Researcher: The target is a bacterial acetyltransferase: MKKFIQNYLNRISYSQETSPNVDTLKKLQEHHLFHVPFENLDIHNHKKLSLNKENLYTKIVEQRRGGFCYELNGLFFLLLKELGFNAKMISACVYNNTKKEYGPEFDHLAIIVNLPQGEYLVDVGFGDFTLHPLKLTLEEKVNDPFGDFIFEETHQGSFTLYKIEGTTKTPQYSFTKTARQLEEFEGMCHYHQTSPDSHFTQKRLISIPVKNGRITISGDVLIKTENGIVSKSTLENEEAFQDVLMQYFK

The starting nanobody, numbered sequentially along its chain, is: EVQLVESGGGLVQPGGSLRLSCAASGFTVSNFIMGWFRQAPGQEREFVALISWDSDSTDYSDSARGRFTISRDNAKNTVYLQMNSLKPEDTGVYFCAAWEIYREDRRKLKLYWGQGTQVTVSS

Backbone model:
Amino acid sequence: MKKFIQNYLNRISYSQETSPNVDTLKKLQEHHLFHVPFENLDIHNHKKLSLNKENLYTKIVEQRRGGFCYELNGLFFLLLKELGFNAKMISACVYNNTKKEYGPEFDHLAIIVNLPQGEYLVDVGFGDFTLHPLKLTLEEKVNDPFGDFIFEETHQGSFTLYKIEGTTKTPQYSFTKTARQLEEFEGMCHYHQTSPDSHFTQKRLISIPVKNGRITISGDVLIKTENGIVSKSTLENEEAFQDVLMQYFK
Amino acid sequence: EVQLVESGGGLVQPGGSLRLSCAASGFTVSNFIMGWFRQAPGQEREFVALISWDSDSTDYSDSARGRFTISRDNAKNTVYLQMNSLKPEDTGVYFCAAWEIYREDRRKLKLYWGQGTQVTVSS
């Protein structure tokens, strides 16, 4: 087993079989999500992000950090390829609920995996989203431990993923199945690091699922969901922020 | 119609310099993130450098940092890559790229590529 694979699997505490099948894919995504947080902290610490594969490995695996979508899905894609999955990266346009409009191409990076059972959308980089791969079956509800989802083909070859809550259907992002290379995301990655118009430059964000909930810091607010109970508290200073990082995100 | 035309490639000895140009038409370079990529024979295209539309923000690959400089001239609608201390491993086809950030229908926004210009570093 290559050292890259071994160290990544150790990073996410995965010690089971690695055969490229649906059960392995489901467990890998689940283990990744519970061990690797979504975060934009480097942006707010004035550290430039790099989509260089070696730098991603160093940050996420060796330094045990998280990242945002390009970093997380970019590196997870490399793991899946090294394990023999038939995977490709895709570009997605993220829906902004506030503006009621979609962002541009390359706004988000996600993964499609082809298996004998069909195509699966794999995403470890969208934040509070799915736990498991979503089977891409049009106009059928897909049940996931973190919610219910549905895919629609909105134009020929263009798909939109929705989250379903009761009778409400909320767009998450739209995409095509065109295979993309990681370097194609360099421009939008730079935009999200530097533009005052990007939500990633507005406040610090770090989030990870936990057993029976989720822990999030959004700006100076700590949000904990445990057994369906939501609590919020204000972090008074940088020392409090660092204490919470050490307690929940290490 | 968006068009990117690279020029300035050529043969140069190790340690030499070249300046690549990317002339843009169909848009104003100050409204785009502009970048340079390169591709050696038998290899995938790799990132080299980019510059944001506000001109104050640049980024470089590890191999380019310290040797290459990306810049733009808004009057000429042109982006440049100044390459110094060239090495044989810098040999390849260099492509100009553009990410359009501002458009009314953002879902139609595309990554645009030029045709490429050859750079050969050889003694």

Modeller: All structures and effects on binding here are computed predictions, not measurements.

Researcher: Suppose Y102R goes into the binder. What happens to its binding?

Modeller: It is predicted to improve. Neither tyrosine nor arginine keeps a steady hold on the target from this CDR3 position, so the contacts don't explain the gain. Y102R is kept, and this variant becomes the incumbent, the design to beat.

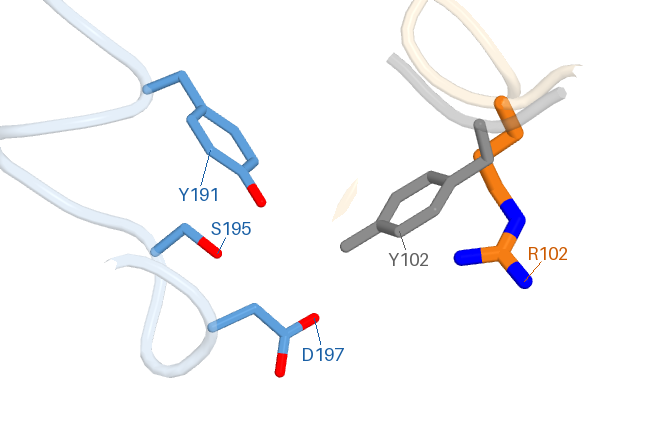
Y102R near target Y191, S195 and D197, with the old side chain gray, the new one orange and target residues blue. The close-ups each come from a single predicted structure, whose polar contacts are dashed; a bond that most other predictions lack is treated as absent in the text.

Researcher: Is adding M34S a downgrade from the incumbent?

Modeller: No, a predicted upgrade, and it carries forward alongside Y102R. This CDR1 residue makes no lasting target contact before or after. The smaller side chain might let the loop settle differently, but that is conjecture.

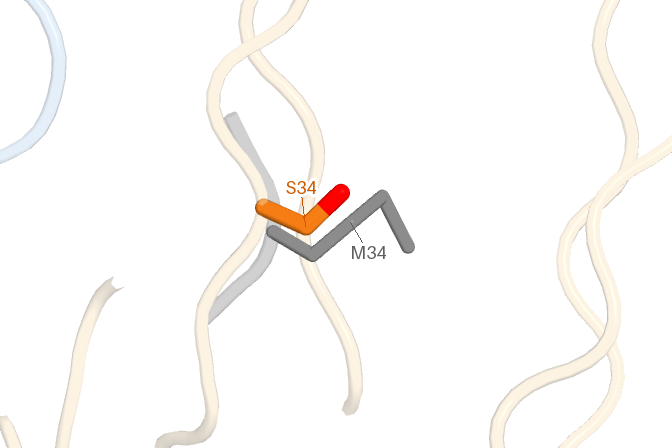
M34S, with no target residue close enough to draw.

Researcher: What happens to binding if we go with R106E?

Modeller: Predicted binding gets much weaker. In CDR3, R106 rests against the target's Y102 and G103, and glutamate gives that up. The binder's neighbouring R107 also leaves target C93 and Y102, suggesting that the charge reversal displaces this stretch of loop.

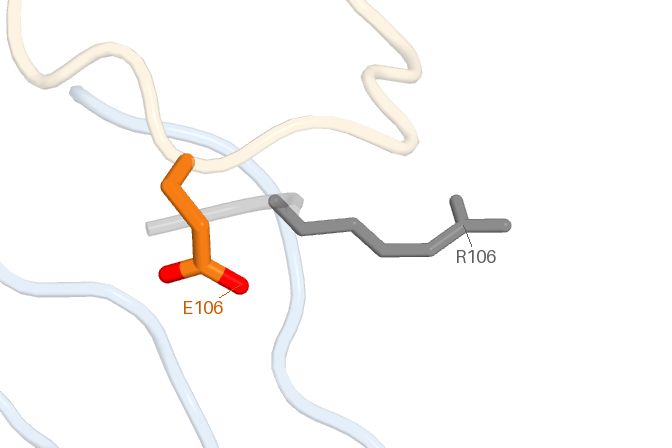
R106E, with the old binder laid onto the new pose and no target residue near enough to draw.

Researcher: How would you classify S52H/W99Q: enhancing, neutral or detrimental?

Modeller: Strongly detrimental in the prediction, which no longer places the binder reliably. In the incumbent, S52 in CDR2 hydrogen-bonds to target H190, while W99 in CDR3 hydrogen-bonds to the backbone of target E184 and lies against E186 and G187. Glutamine probably cannot replace that broad ring, but this round doesn't separate the mutations.

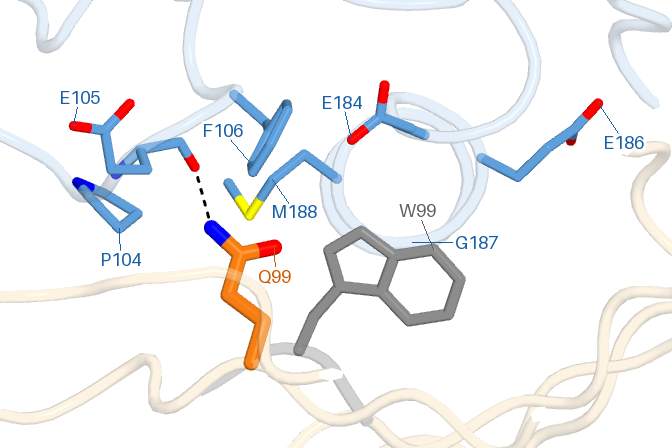
W99Q amid target P104, E105, F106, E184, E186, G187 and M188.

Researcher: Could S52L boost affinity for the target?

Modeller: No, it is expected to reduce it sharply. Leucine packs against target H190 and Y191, and binder W53 now meets Y191 too, but serine's hydrogen bond to H190 is gone. Added packing seems a poor substitute for a small polar group here.

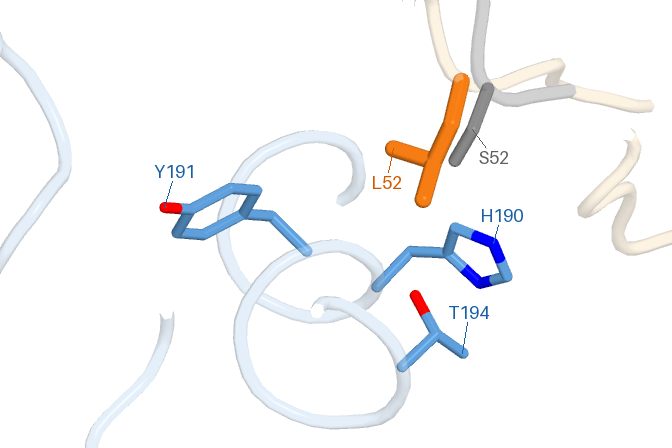
S52L beside target H190, Y191 and T194.

Researcher: Suppose we introduce D59E/R106M. How does binding respond?

Modeller: It is predicted to weaken. In CDR2, D59 leans on target K48, whereas the longer glutamate hydrogen-bonds to H190 and sits near the like charge of E186. Methionine at binder position 106 loses arginine's packing with target Y102 and G103. Either change could be responsible.

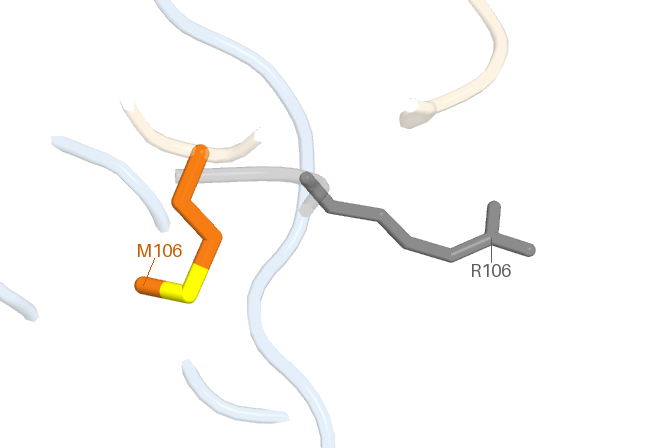
R106M, with the old binder superposed on the new pose and no target residue within drawing range.

Researcher: Should S57H be considered a downgrade?

Modeller: Yes, a predicted downgrade. This CDR2 serine hydrogen-bonds to target H190 and touches T194. Histidine keeps only the T194 contact, and new packing between binder W53 and target Y191 apparently doesn't repay the lost bond.

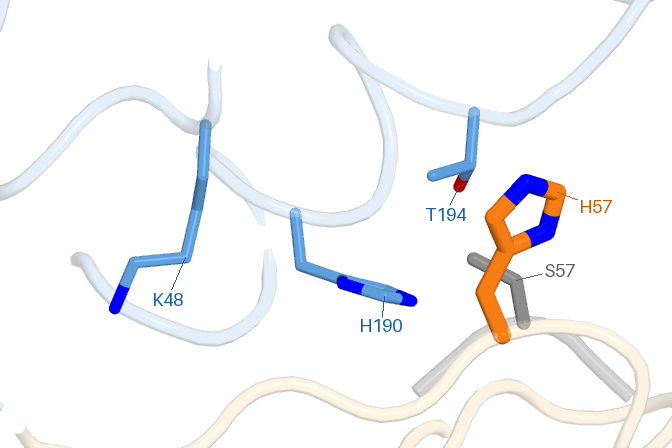
S57H with target K48, H190 and T194.

Researcher: What happens if we go with S52D?

Modeller: Modelled binding gets weaker. Aspartate only grazes target H190, without serine's hydrogen bond. Elsewhere, binder R107 gains a hydrogen bond to target S174 but leaves C93, and binder R106 leaves target G103. With leucine also losing, I infer that this position suits a small hydroxyl better than bulk or negative charge.

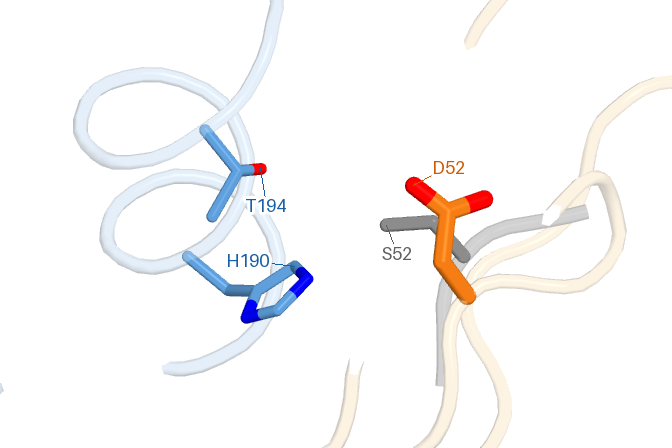
S52D next to target H190 and T194.

Researcher: Is R107F enhancing, neutral or detrimental for affinity?

Modeller: Detrimental, as computed. The CDR3 arginine lies against target C93 and Y102, while phenylalanine finds no stable partner, and binder R106 slips off target G103. A rigid ring may lack the flexible reach needed here.

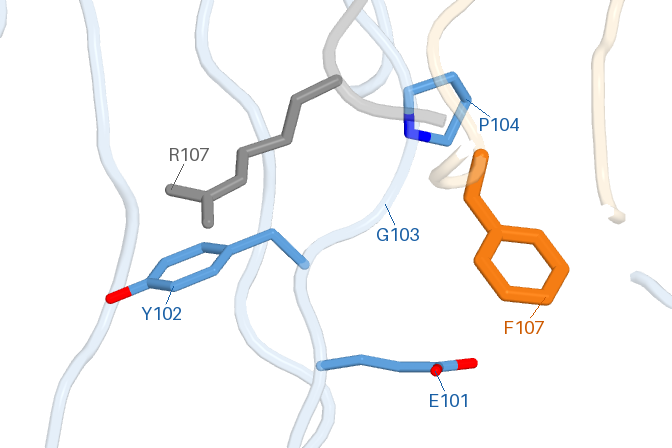
R107F near target E101, Y102, G103 and P104, with the old binder laid onto the new pose.

Researcher: Could I101V/R107P strengthen binding?

Modeller: No, predicted binding falls steeply. Valine at CDR3 position 101 preserves isoleucine's contact with target Y191. Proline loses target C93 and only brushes Y102, and binder R106 again leaves target G103. Proline may distort the loop, though a cost from the smaller valine can't be excluded.

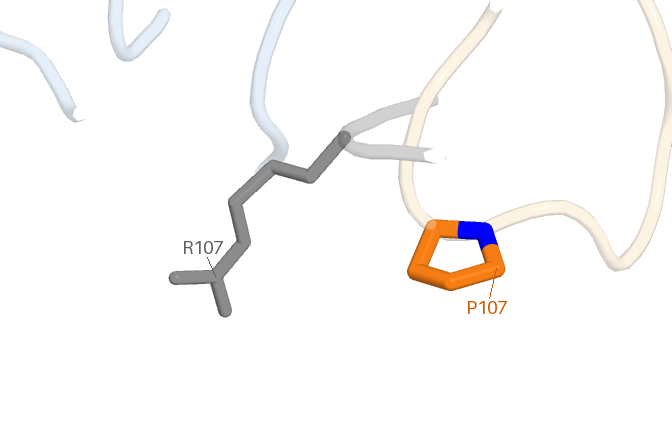
R107P, with the old binder overlaid on the new pose and no target residue close enough to show.

Researcher: Suppose L109P/K110S is introduced. What happens then?

Modeller: Binding is predicted to improve, and both mutations join Y102R and M34S in the incumbent. In CDR3, L109 packs against target P104 and E105, whereas proline just skims E105. But where K110 has no steady contact, serine nestles against E105, with hydrogen bonding that involves both residues' backbones.

That pairing plausibly outweighs the lost packing, which includes binder R106 on target G103 and binder R107 on target C93 and Y102. Proline might help by stiffening the loop, so neither mutation gets sole credit.

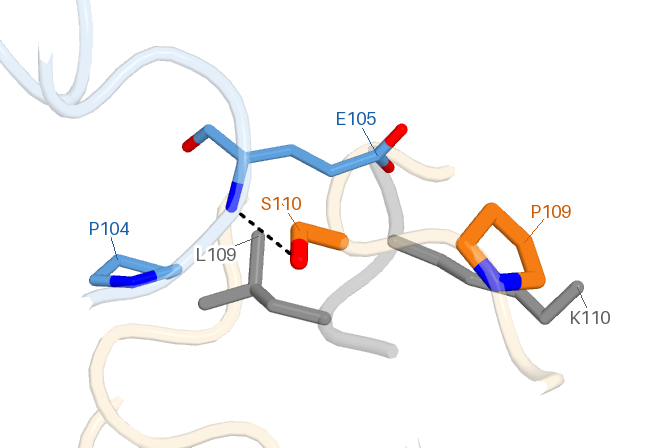
L109P/K110S beside target P104 and E105, with the old binder laid onto the new pose.

Researcher: Is D54T/L111R a step down from that incumbent?

Modeller: Yes, a large predicted step down, with no dependable bound arrangement. D54 in CDR2 hardly reaches target S195, while L111 in CDR3 sits against target F106 and E184. Forcing a charge into leucine's place is the likelier cause, although the mutations aren't tested apart.

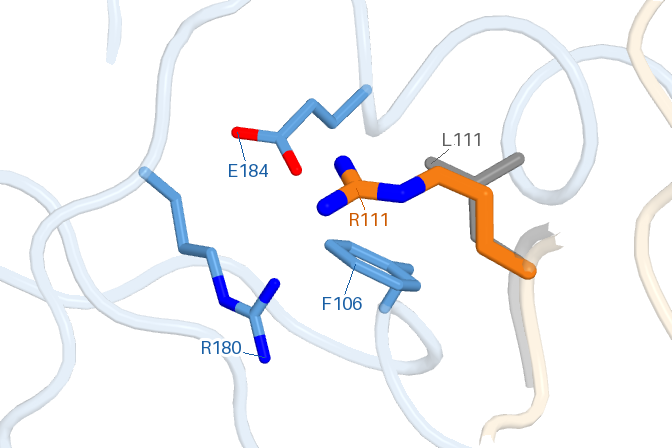
L111R near target F106, R180 and E184, with the variant laid onto the earlier design's pose.

Researcher: What does I101D/L111I do to binding?

Modeller: It becomes far weaker in the prediction. Aspartate abandons the packing of I101 on target Y191 and merely grazes P104. Isoleucine at 111 keeps target F106 but loses E184, and the backbone hydrogen bonding between binder S110 and target E105 disappears. New contacts from binder R103 to target G103 and binder R106 to target C93 apparently don't compensate.

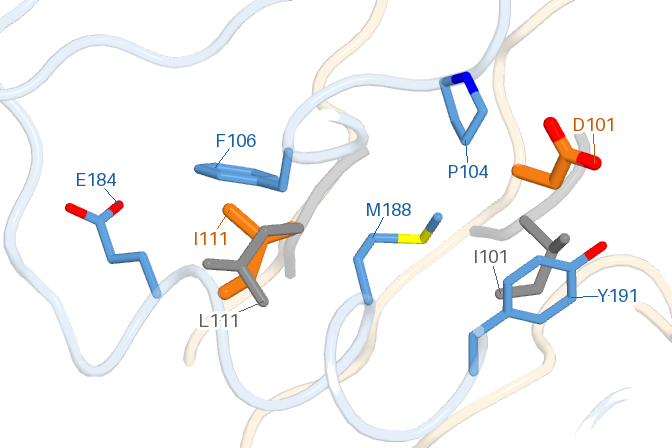
I101D/L111I among target P104, F106, E184, M188 and Y191.

Researcher: How would you classify the effect of S110D on affinity?

Modeller: Strongly detrimental, by the prediction. Aspartate still touches target E105 and bonds to its backbone, but the hydrogen bond from the binder's own backbone is lost. Placing a negative charge beside a glutamate probably adds to the cost.

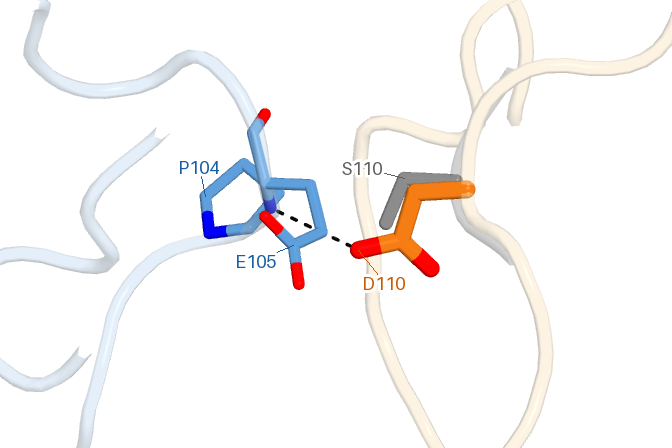
S110D alongside target P104 and E105.

Researcher: Could L111I alone boost binding?

Modeller: No, it is expected to reduce it. Target F106 stays in contact but E184 doesn't, and binder S110 loses its bond to the backbone of target E105, although binder R102 gains a salt bridge to target D197. Branching closer to the backbone seems to fit less well. The drop is smaller than with I101D/L111I, implying that I101D does additional harm there.

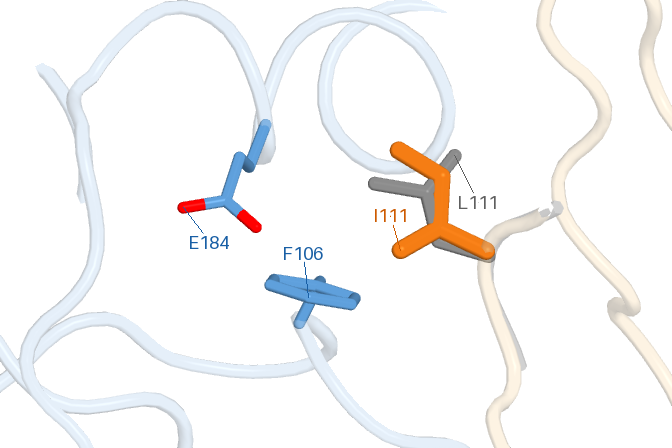
L111I against target F106 and E184.

Researcher: Which design is best overall?

Modeller: The one carrying M34S/Y102R/L109P/K110S, predicted to bind far better than the start, with a confidently modelled interface: EVQLVESGGGLVQPGGSLRLSCAASGFTVSNFISGWFRQAPGQEREFVALISWDSDSTDYSDSARGRFTISRDNAKNTVYLQMNSLKPEDTGVYFCAAWEIRREDRRKPSLYWGQGTQVTVSS

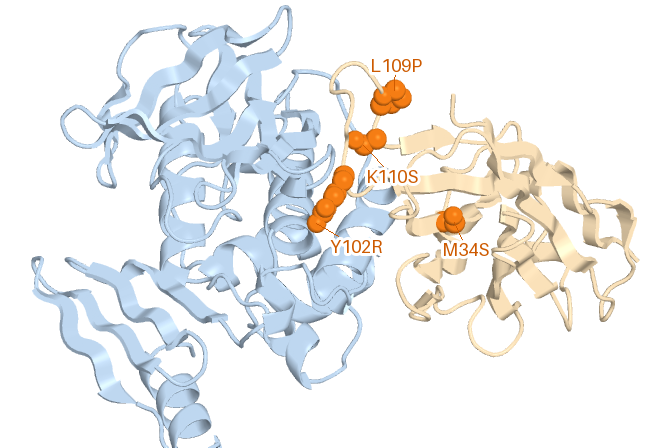
The final complex, with the target pale blue, the binder pale orange and side chains that differ from the start as orange spheres.

Researcher: What does this target want from a binder?

Modeller: The predictions favor hydrophobic and aromatic side chains over the target's helical surface from E183 to Y191, supplied by binder I33, F37, F47, L50, W99 and I101. W99 also hydrogen-bonds to the backbone of target E184, and leucine at binder position 111 fits against target F106 and E184 better than isoleucine does.

Around that core they favor small polar residues: binder S57 bonding to target H190, T58 bonding through its backbone to target K48, and S110, alongside P109, pairing with target E105. Serine is also preferred at binder position 52, although its bond to H190 isn't a steady feature of the final interface. Binder S34 and R102 help for unexplained reasons, with R102 even ending up near the like charge of target K99.

The predictions disfavor larger side chains at binder positions 52 and 57, and acidic ones at 52, 101, 106 and 110. They also favor keeping R106 and R107: every variant replacing either loses, even though their contacts fade in the final design.